Our target is an (S)-ureidoglycine aminohydrolase cupin domain-containing protein from Petrosaviidae.

Here is its sequence, which may cover just one domain: MASPMVATPVQLRTSTGRLSFSSSSPPSAAPRRRFAAVRASAEAMATEKLGIRVERNPPESRLSELGVRQWPKWGCEKSKFPWTYSAKETCYLLQGKVKVYPEGHGEEFVEIAAGDLVVFPKGMSCTWDVAEAVDKHYNFE

And here is the minibinder we start from: QLEQKLKEAQQKVKEAEASGKFSKFFLKMVKKMERLMQQALENGNDLYFEIIYSNFETFVAYYERQQ

In silico complex, binder last:
């Protein structure tokens, strides 16, 4: 893992520069693909873990394209409950913070929060552990 | 038939509320699921109805075990 260079003393720069001679100020190295690739597409910014796709803070144009704000709404208070996705669900959280524990993966989880556009796969069973009350738009396919 | 499933769900909600054994959160959730099933039936959206009904059954069973 490359060293964080934020704390690099200006003076150090010198001789060995970055020490590899370059990291005087640049952003992190190779993972900059995150900067370039993600700017190209909102879908390229999405991650997938345990079968759950999460696109954090998509732009409004992305939401409008999908029609998200016209989908029905759902919400619940801080709670813990099981859920099964007998159909694929796409949802967008307006409020909330939830750990989703898919069945069959022990204590592994995906955390979703306000501003996330999330896709749950058909056939998944899970437990929702709601740490902050949820308000979301949702659509089944 | 979906109408019969809705009637069964409505009866379970009524019994749960009358029992006094379930939390306010549980009652709000099952009443919401009942309303969504009713709307799905009225709109002819059988897929949505079945999604909600199956989760209603799972949800009720989960909370009954915690009683």
């Amino acid at each position: 893992m490359a060293s964080p260079m934020v704390a690099t003393p200006v003076q150090l720069r010198t001789s060995t520069g970055r020490l590899s001679f370059s990291s005087s100020s640049p952003p992190s190295a190779a993972p900059r693909r995150r900067f370039a690739a993600v700017r190209a597409s909102a879908e390229a910014m999405a991650t997938e873990k345990l079968g759950i796709r999460v696109e954090r803070n998509p732009p409004e144009s992305r939401l409008s394209e999908l029609g998200v704000r016209q989908w029905p709404k759902w919400g619940c208070e801080k709670s813990k409950f099981p859920w099964t996705y007998s159909a694929k669900e796409t949802c967008y959280l307006l409020q909330g913070k939830v750990k989703v524990y898919p069945e069959g993966h022990g204590e592994e989880f995906v955390e979703i929060a306000a501003g996330d556009l999330v896709v749950f796969p058909k056939g998944m069973s899970c437990t929702w552990d709601v740490a902050e009350a949820v308000d979301k738009h949702y659509n089944f396919e | 038939q979906l109408e019969q499933k809705l009637k069964e769900a409505q009866q379970k909600v009524k019994e749960a509320e009358a029992s006094g054994k379930f939390s306010k959160f549980f009652l709000k959730m099952v009443k919401k699921m009942e309303r969504l099933m009713q709307q799905a039936l009225e709109n002819g959206n059988d897929l949505y109805f079945e999604i909600i009904y199956s989760n209603f059954e799972t949800f009720v069973a989960y909370y009954e075990r915690q009683q």

Every structure and every change in binding that follows is a computational prediction, not an experimental observation.

Our first candidate is E8K/A16L/N55D. If the binder is edited this way, it is predicted to bind the target less strongly. The edits reverse a charge and enlarge a small side chain on helix 1, and put an acid in place of an amide on helix 3. Neither version has a reliable placement on the target, so contacts cannot explain the loss. The starting design remains the running best.

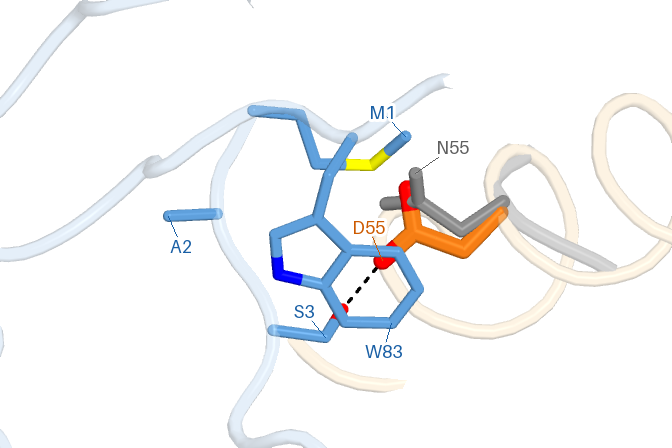
Here is N55D near target Met1, Ala2, Ser3 and Trp83, with the old binder laid onto the new pose, the old side chain gray, the new one orange and target residues blue. Throughout, dashed lines are the polar contacts of just the one model drawn; the text follows the consensus of the predictions, so the two can differ.

With K32E/Y48Q/S54T, the prediction is that the binder may well bind the target much as before. Binder Lys32 on helix 2 turns acidic, while helix 3 loses an aromatic ring at position 48 and gains a methyl group at 54. Where the binder sits is still uncertain, and we leave these edits behind.

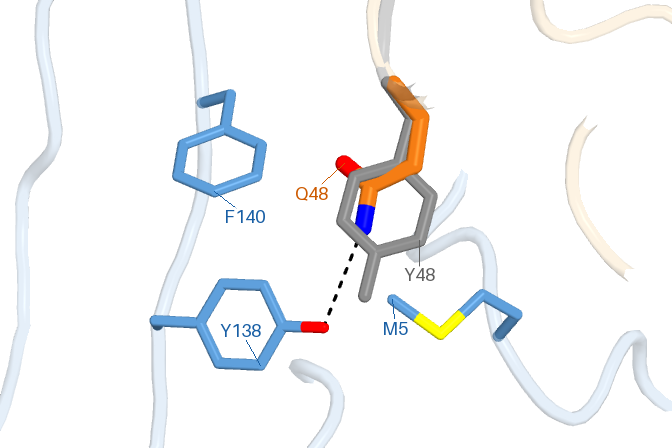
We see Y48Q with target Met5, Tyr138 and Phe140, the old binder overlaid on the new pose.

Applied to the running best, Y62D disfavors binding in the model. A large aromatic side chain on helix 3 becomes a short, charged one. Aspartate is generally a poor helix former, which might contribute, but we have no trustworthy contacts to consult. The binder keeps Tyr62.

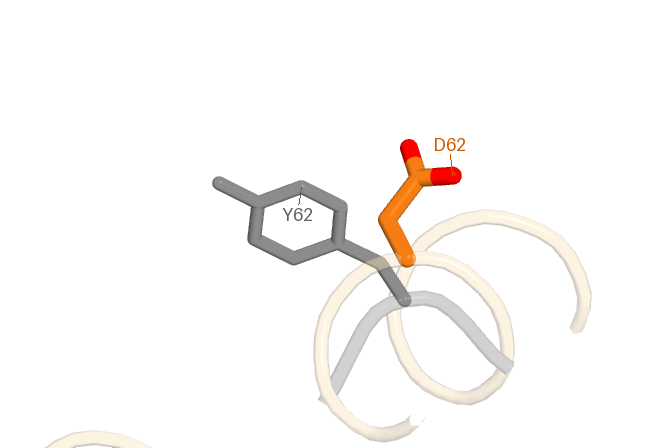
This is Y62D, with the old binder laid onto the new pose and no target residue near enough to draw.

Now a note on L36M/I51G/N55V: predicted binding goes down. Helix 2 swaps one hydrophobic residue for another, while helix 3 loses its side chain at 51 and its polar amide at 55. Glycine could loosen that helix, though with three edits and no settled pose this is only a guess. We discard the set.

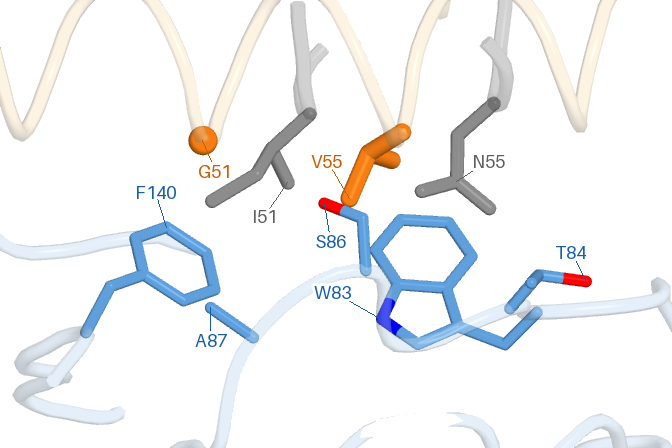
Here N55V and I51G appear with target Trp83, Thr84, Ser86, Ala87 and Phe140.

Should K32I be made, recognition of the target is expected to deteriorate. A flexible, positive side chain on helix 2 becomes branched and greasy. The binder has no definite docking position before or after, so the cause stays open, and we keep the lysine.

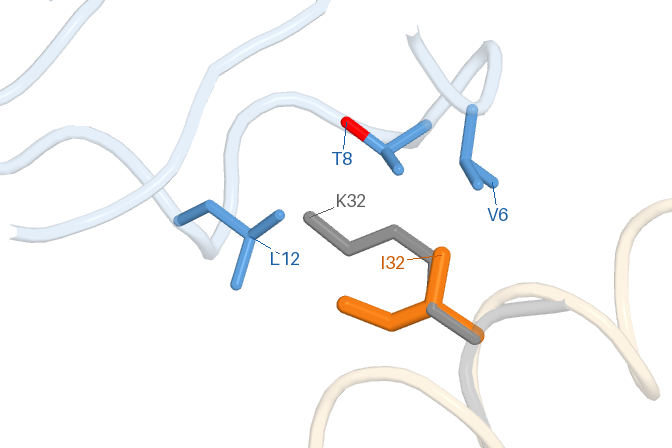
We see K32I with target Val6, Thr8 and Leu12, the old binder superimposed on the new pose.

With K32E/I51S/S54D, the modelled association with the target seems to hold. Helices 2 and 3 each acquire an acid, and the binder's hydrophobic Ile51 becomes a small, polar serine. This more polar binder finds no convincing seat either, so we stay with the starting design.

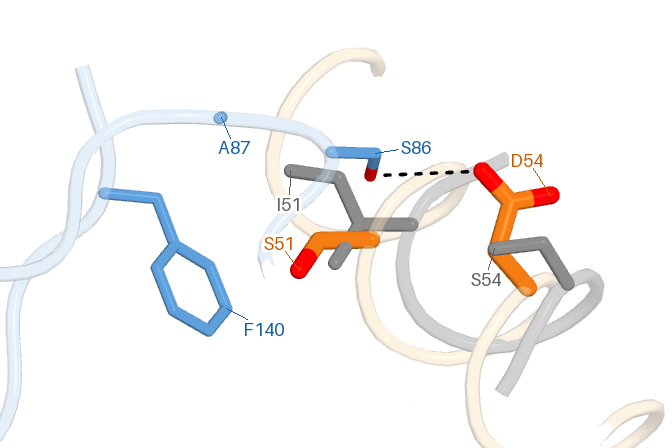
Here are I51S and S54D alongside target Ser86, Ala87 and Phe140.

If the binder is edited by A18K, it is predicted to bind about as strongly as before. The edit adds a long, positive side chain to helix 1. With the pose unresolved, we cannot assign a target partner to either residue, and the edit is not kept.

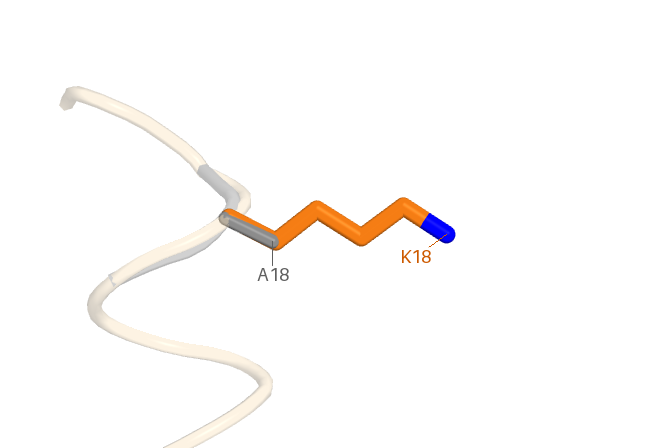
This view shows A18K, the old binder laid onto the new pose, with no target residue close enough to include.

With N55Q, the model suggests that the binder may well bind the target less avidly. Glutamine keeps the amide at this helix 3 position and extends its reach by one methylene. There are no dependable contacts to explain why that hurts here, and the running best is unchanged.

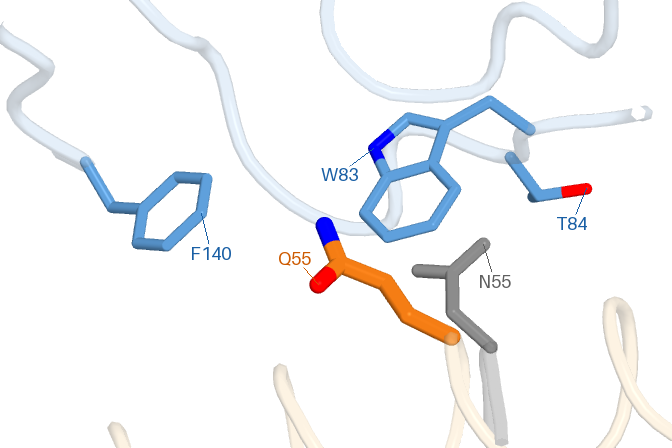
Here is N55Q with target Trp83, Thr84 and Phe140.

Applied to the running best, L36Q/I52Y/T58K strongly favors predicted binding. We now have a well-defined pose, and this candidate becomes the running best. On helix 2, binder Gln36 hydrogen-bonds to target Tyr138. On helix 3, binder Tyr52 also hydrogen-bonds to Tyr138, and lies against both that ring and target Phe140. Farther along, binder Lys58 rests on target Thr84 and hydrogen-bonds to target Ser86.

Why might this chemistry suit the site? Target Tyr138 and Phe140 form an aromatic patch on a strand, with a hydroxyl available for bonding. Tyrosine can answer both features, whereas the old leucine and isoleucine offer only hydrocarbon. Lysine, for its part, reaches farther than threonine, with a stem for packing and a tip that donates hydrogen bonds. The edits arrive together, however, so this candidate cannot apportion the credit.

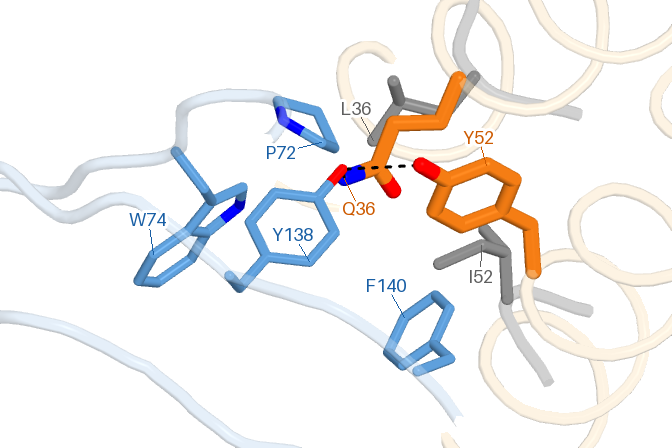
We see I52Y and L36Q with target Pro72, Trp74, Tyr138 and Phe140.

A note on Y62G: computed binding stays roughly where it is. Binder Tyr62, on helix 3, leans on target Pro82, and glycine only grazes it. Aromatic rings often pair well with proline, yet this pairing appears dispensable in the present pose. With nothing gained, we retain the tyrosine.

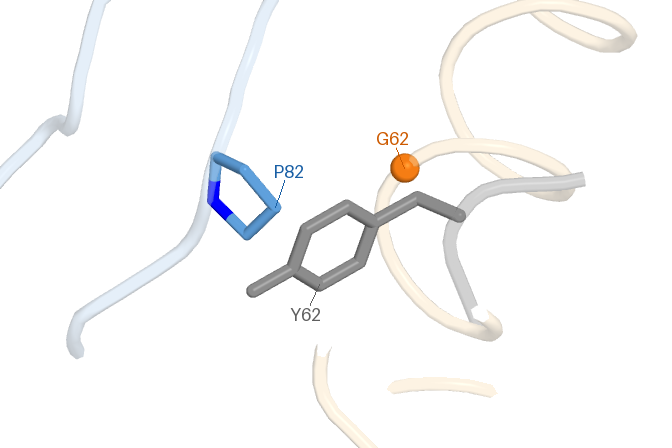
This is Y62G beside target Pro82.

Should N55Q be made on the current running best, recognition of the target is predicted to improve. Binder Asn55 packs against target Trp83 and hydrogen-bonds to both the backbone and the side chain of target Ser86. Glutamine keeps the Trp83 contact and the backbone bond, and trades the side-chain bond for packing against Ser86.

Remember that this same edit lowers predicted binding in the starting design. A plausible reading is that the extra reach helps only once other residues hold helix 3 in this pose. We carry N55Q forward into the new running best.

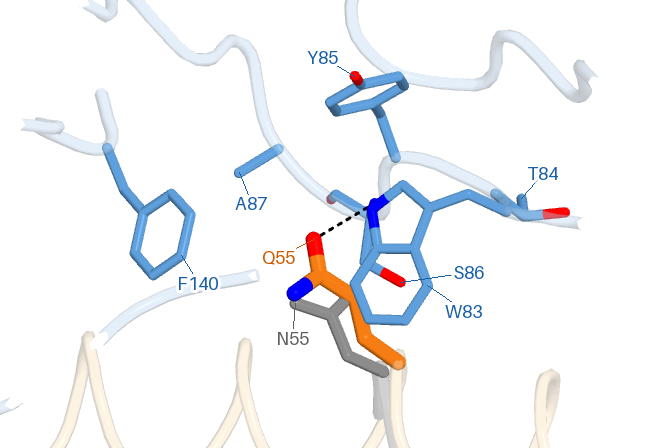
Here N55Q is shown among target Trp83, Thr84, Tyr85, Ser86, Ala87 and Phe140.

With Y52D/Y62D/Y63L, the modelled association seems to deteriorate sharply. Helix 3 loses three aromatic rings. Binder Asp52 has none of the tyrosine's hold on target Tyr138 and only brushes Phe140. Binder Asp62 still sits against target Pro82, but Leu63 hardly reaches that proline, where Tyr63 packs against it.

Nearby, binder Gln55 gains a hydrogen bond to the backbone of target Thr84 but stops packing against Ser86, and binder Lys58 loses its bond to that serine. I suspect position 52, although this candidate does not isolate it. We drop all three edits.

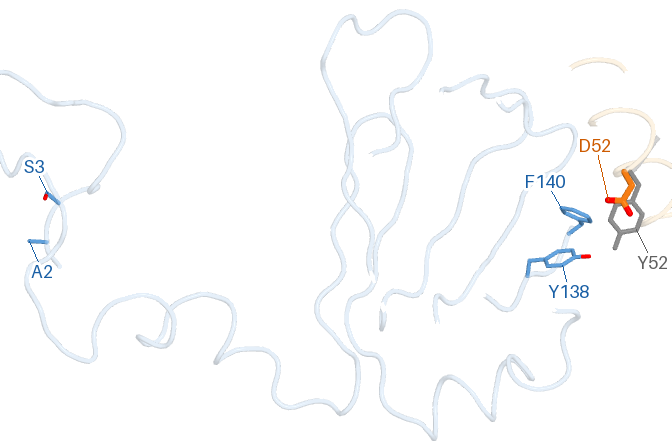
We see Y52D with target Ala2, Ser3, Tyr138 and Phe140.

If the binder is edited by Y52N alone, it is expected to bind far less strongly. In place of the tyrosine's hydrogen bond to target Tyr138 and its packing against Tyr138 and Phe140, we get a binder that can no longer be placed with confidence. Asparagine can form hydrogen bonds too, so the likely missing ingredients are the ring's surface and reach. That also fits the candidate with aspartate here. Binder Tyr52 stays.

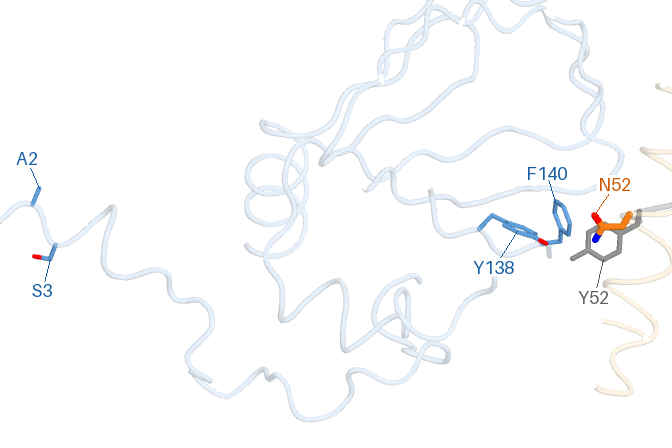
This is Y52N, drawn with target Ala2, Ser3, Tyr138 and Phe140.

With K32V, the binder may well bind about as before, by the model's estimate. Binder Lys32 on helix 2 hydrogen-bonds to the backbone of target Gly75. Valine cannot make that bond and only skims target Trp74, so the bond apparently contributes little in this pose. The running best stands.

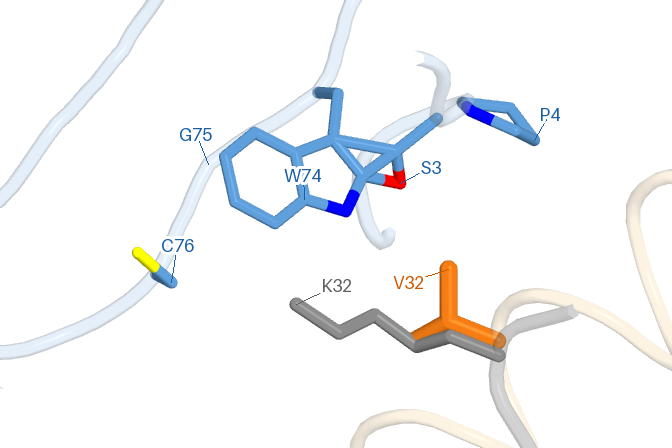
Here is K32V with target Ser3, Pro4, Trp74, Gly75 and Cys76.

Applied to the running best, K28E is essentially binding-neutral in the prediction. Binder Lys28, also on helix 2, forms a salt bridge with Glu77 in a target loop, while the glutamate makes no lasting target contact. You might expect a charge reversal to be costly, but perhaps water screens these charges and the side chains have room to move apart. We keep the lysine.

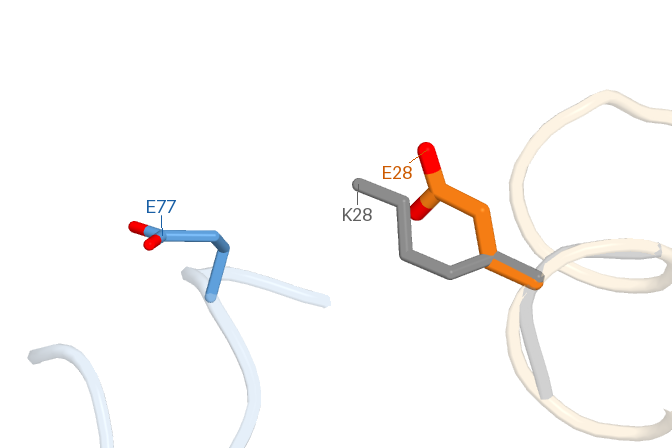
We see K28E together with target Glu77.

A note on K28Y: predicted binding stays about level. The salt bridge to target Glu77 disappears again, and the new ring makes only glancing contact with target Gly75 and Cys76. Two very different replacements now suggest that the target asks little of binder position 28. This edit is not adopted either.

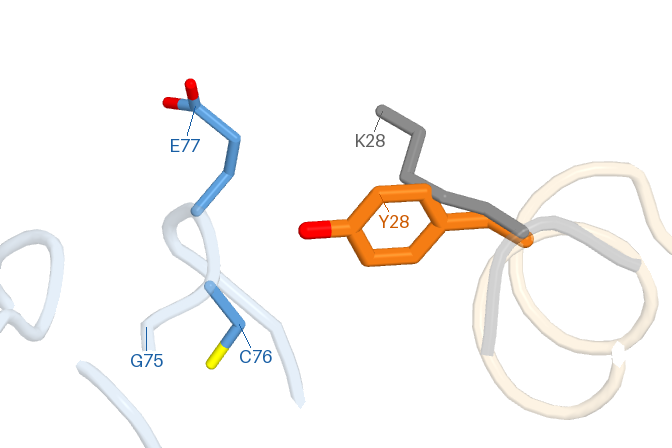
This is K28Y beside target Gly75, Cys76 and Glu77.

Should Q1N/Q38E/A61S be made, recognition of the target is expected to continue largely unaltered. These positions lie at the binder's amino terminus, on helix 2 and on helix 3, respectively. None engages the target steadily before or after, which probably explains the indifference. We leave the running best as it is.

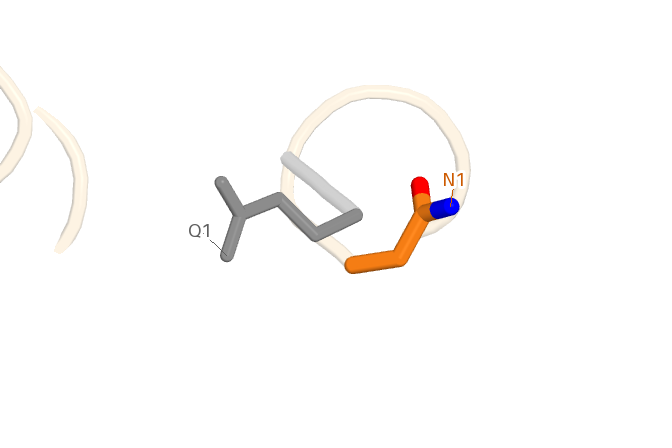
Here is Q1N, with no target residue within drawing distance.

With F25L/M33L/I51D, the computed association seems to deteriorate greatly. On helix 2, binder Phe25 covers target Glu77, Ser79 and Phe81, and the smaller leucine loses Glu77. Binder Leu33 meets target Trp83, as the methionine does. On helix 3, binder Ile51 nestles against target Ala87 and Phe140, whereas aspartate lies against Ser86 instead.

The whole pose also shifts. Binder Tyr48 loses its hydrogen bonds to target Asn139 and the Phe140 backbone, and binder Lys32 lets go of target Gly75. Binder Gln55 picks up packing and a backbone hydrogen bond with target Thr84. A charge facing a hydrophobic patch could be what disturbs this established pose, but the two leucines may share the blame. We set these edits aside.

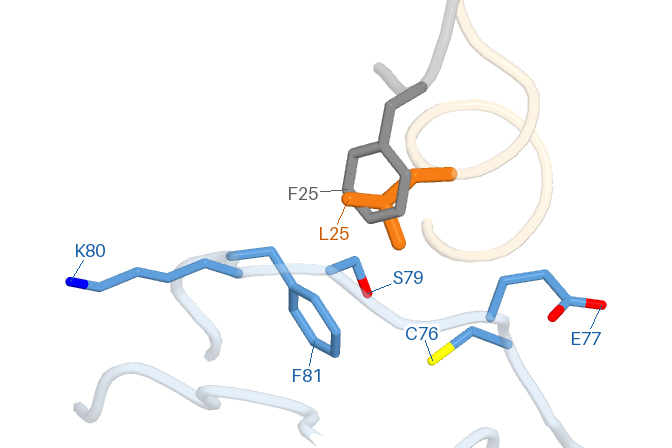
We see F25L with target Cys76, Glu77, Ser79, Lys80 and Phe81.

So the best design overall carries L36Q/I52Y/N55Q/T58K. It has a confidently modelled interface and is predicted to bind far better than the starting design.

Here is its sequence: QLEQKLKEAQQKVKEAEASGKFSKFFLKMVKKMERQMQQALENGNDLYFEIYYSQFEKFVAYYERQQ

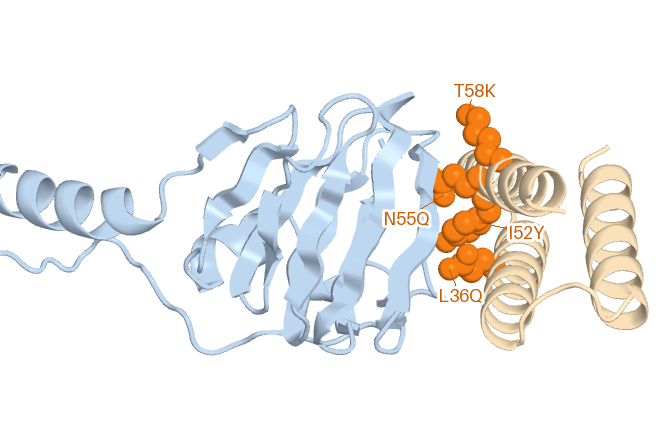
This is the whole final complex, with the target pale blue, the binder pale orange and the side chains that differ from the start as orange spheres.

What, then, does this target want from a binder? Most clearly, the predictions favor tyrosine at binder position 52, where it can both pack and hydrogen-bond at the target's Tyr138 and Phe140 patch. Binder Tyr48 and the hydrophobic Ile51 join it around Phe140. With that pose established, they favor glutamine over asparagine at 55, spanning target Trp83 and Ser86. Binder Lys58 offers a long hydrogen-bond donor over target Thr84 and Ser86. Neither it nor binder Gln36 is tested alone, and Gln36 is no longer among the steady contacts in the final complex.

The design also presents hydrophobic side chains, Phe25, Met29, Met33 and Phe59, to the target's aromatic Trp74, Phe81 and Trp83, and rests its Tyr63 on target Pro82, though their individual worth is unknown. There is more freedom at binder positions 28, 32 and 62, each of which can give up its contact in the docked design at little predicted cost.

The predictions argue against short polar or acidic residues at binder position 52 and, more tentatively, against a charge at 51 combined with leucines at 25 and 33. They favor keeping the target's aromatic surface covered, with polar side chains long enough to reach the hydrogen-bonding partners beside it.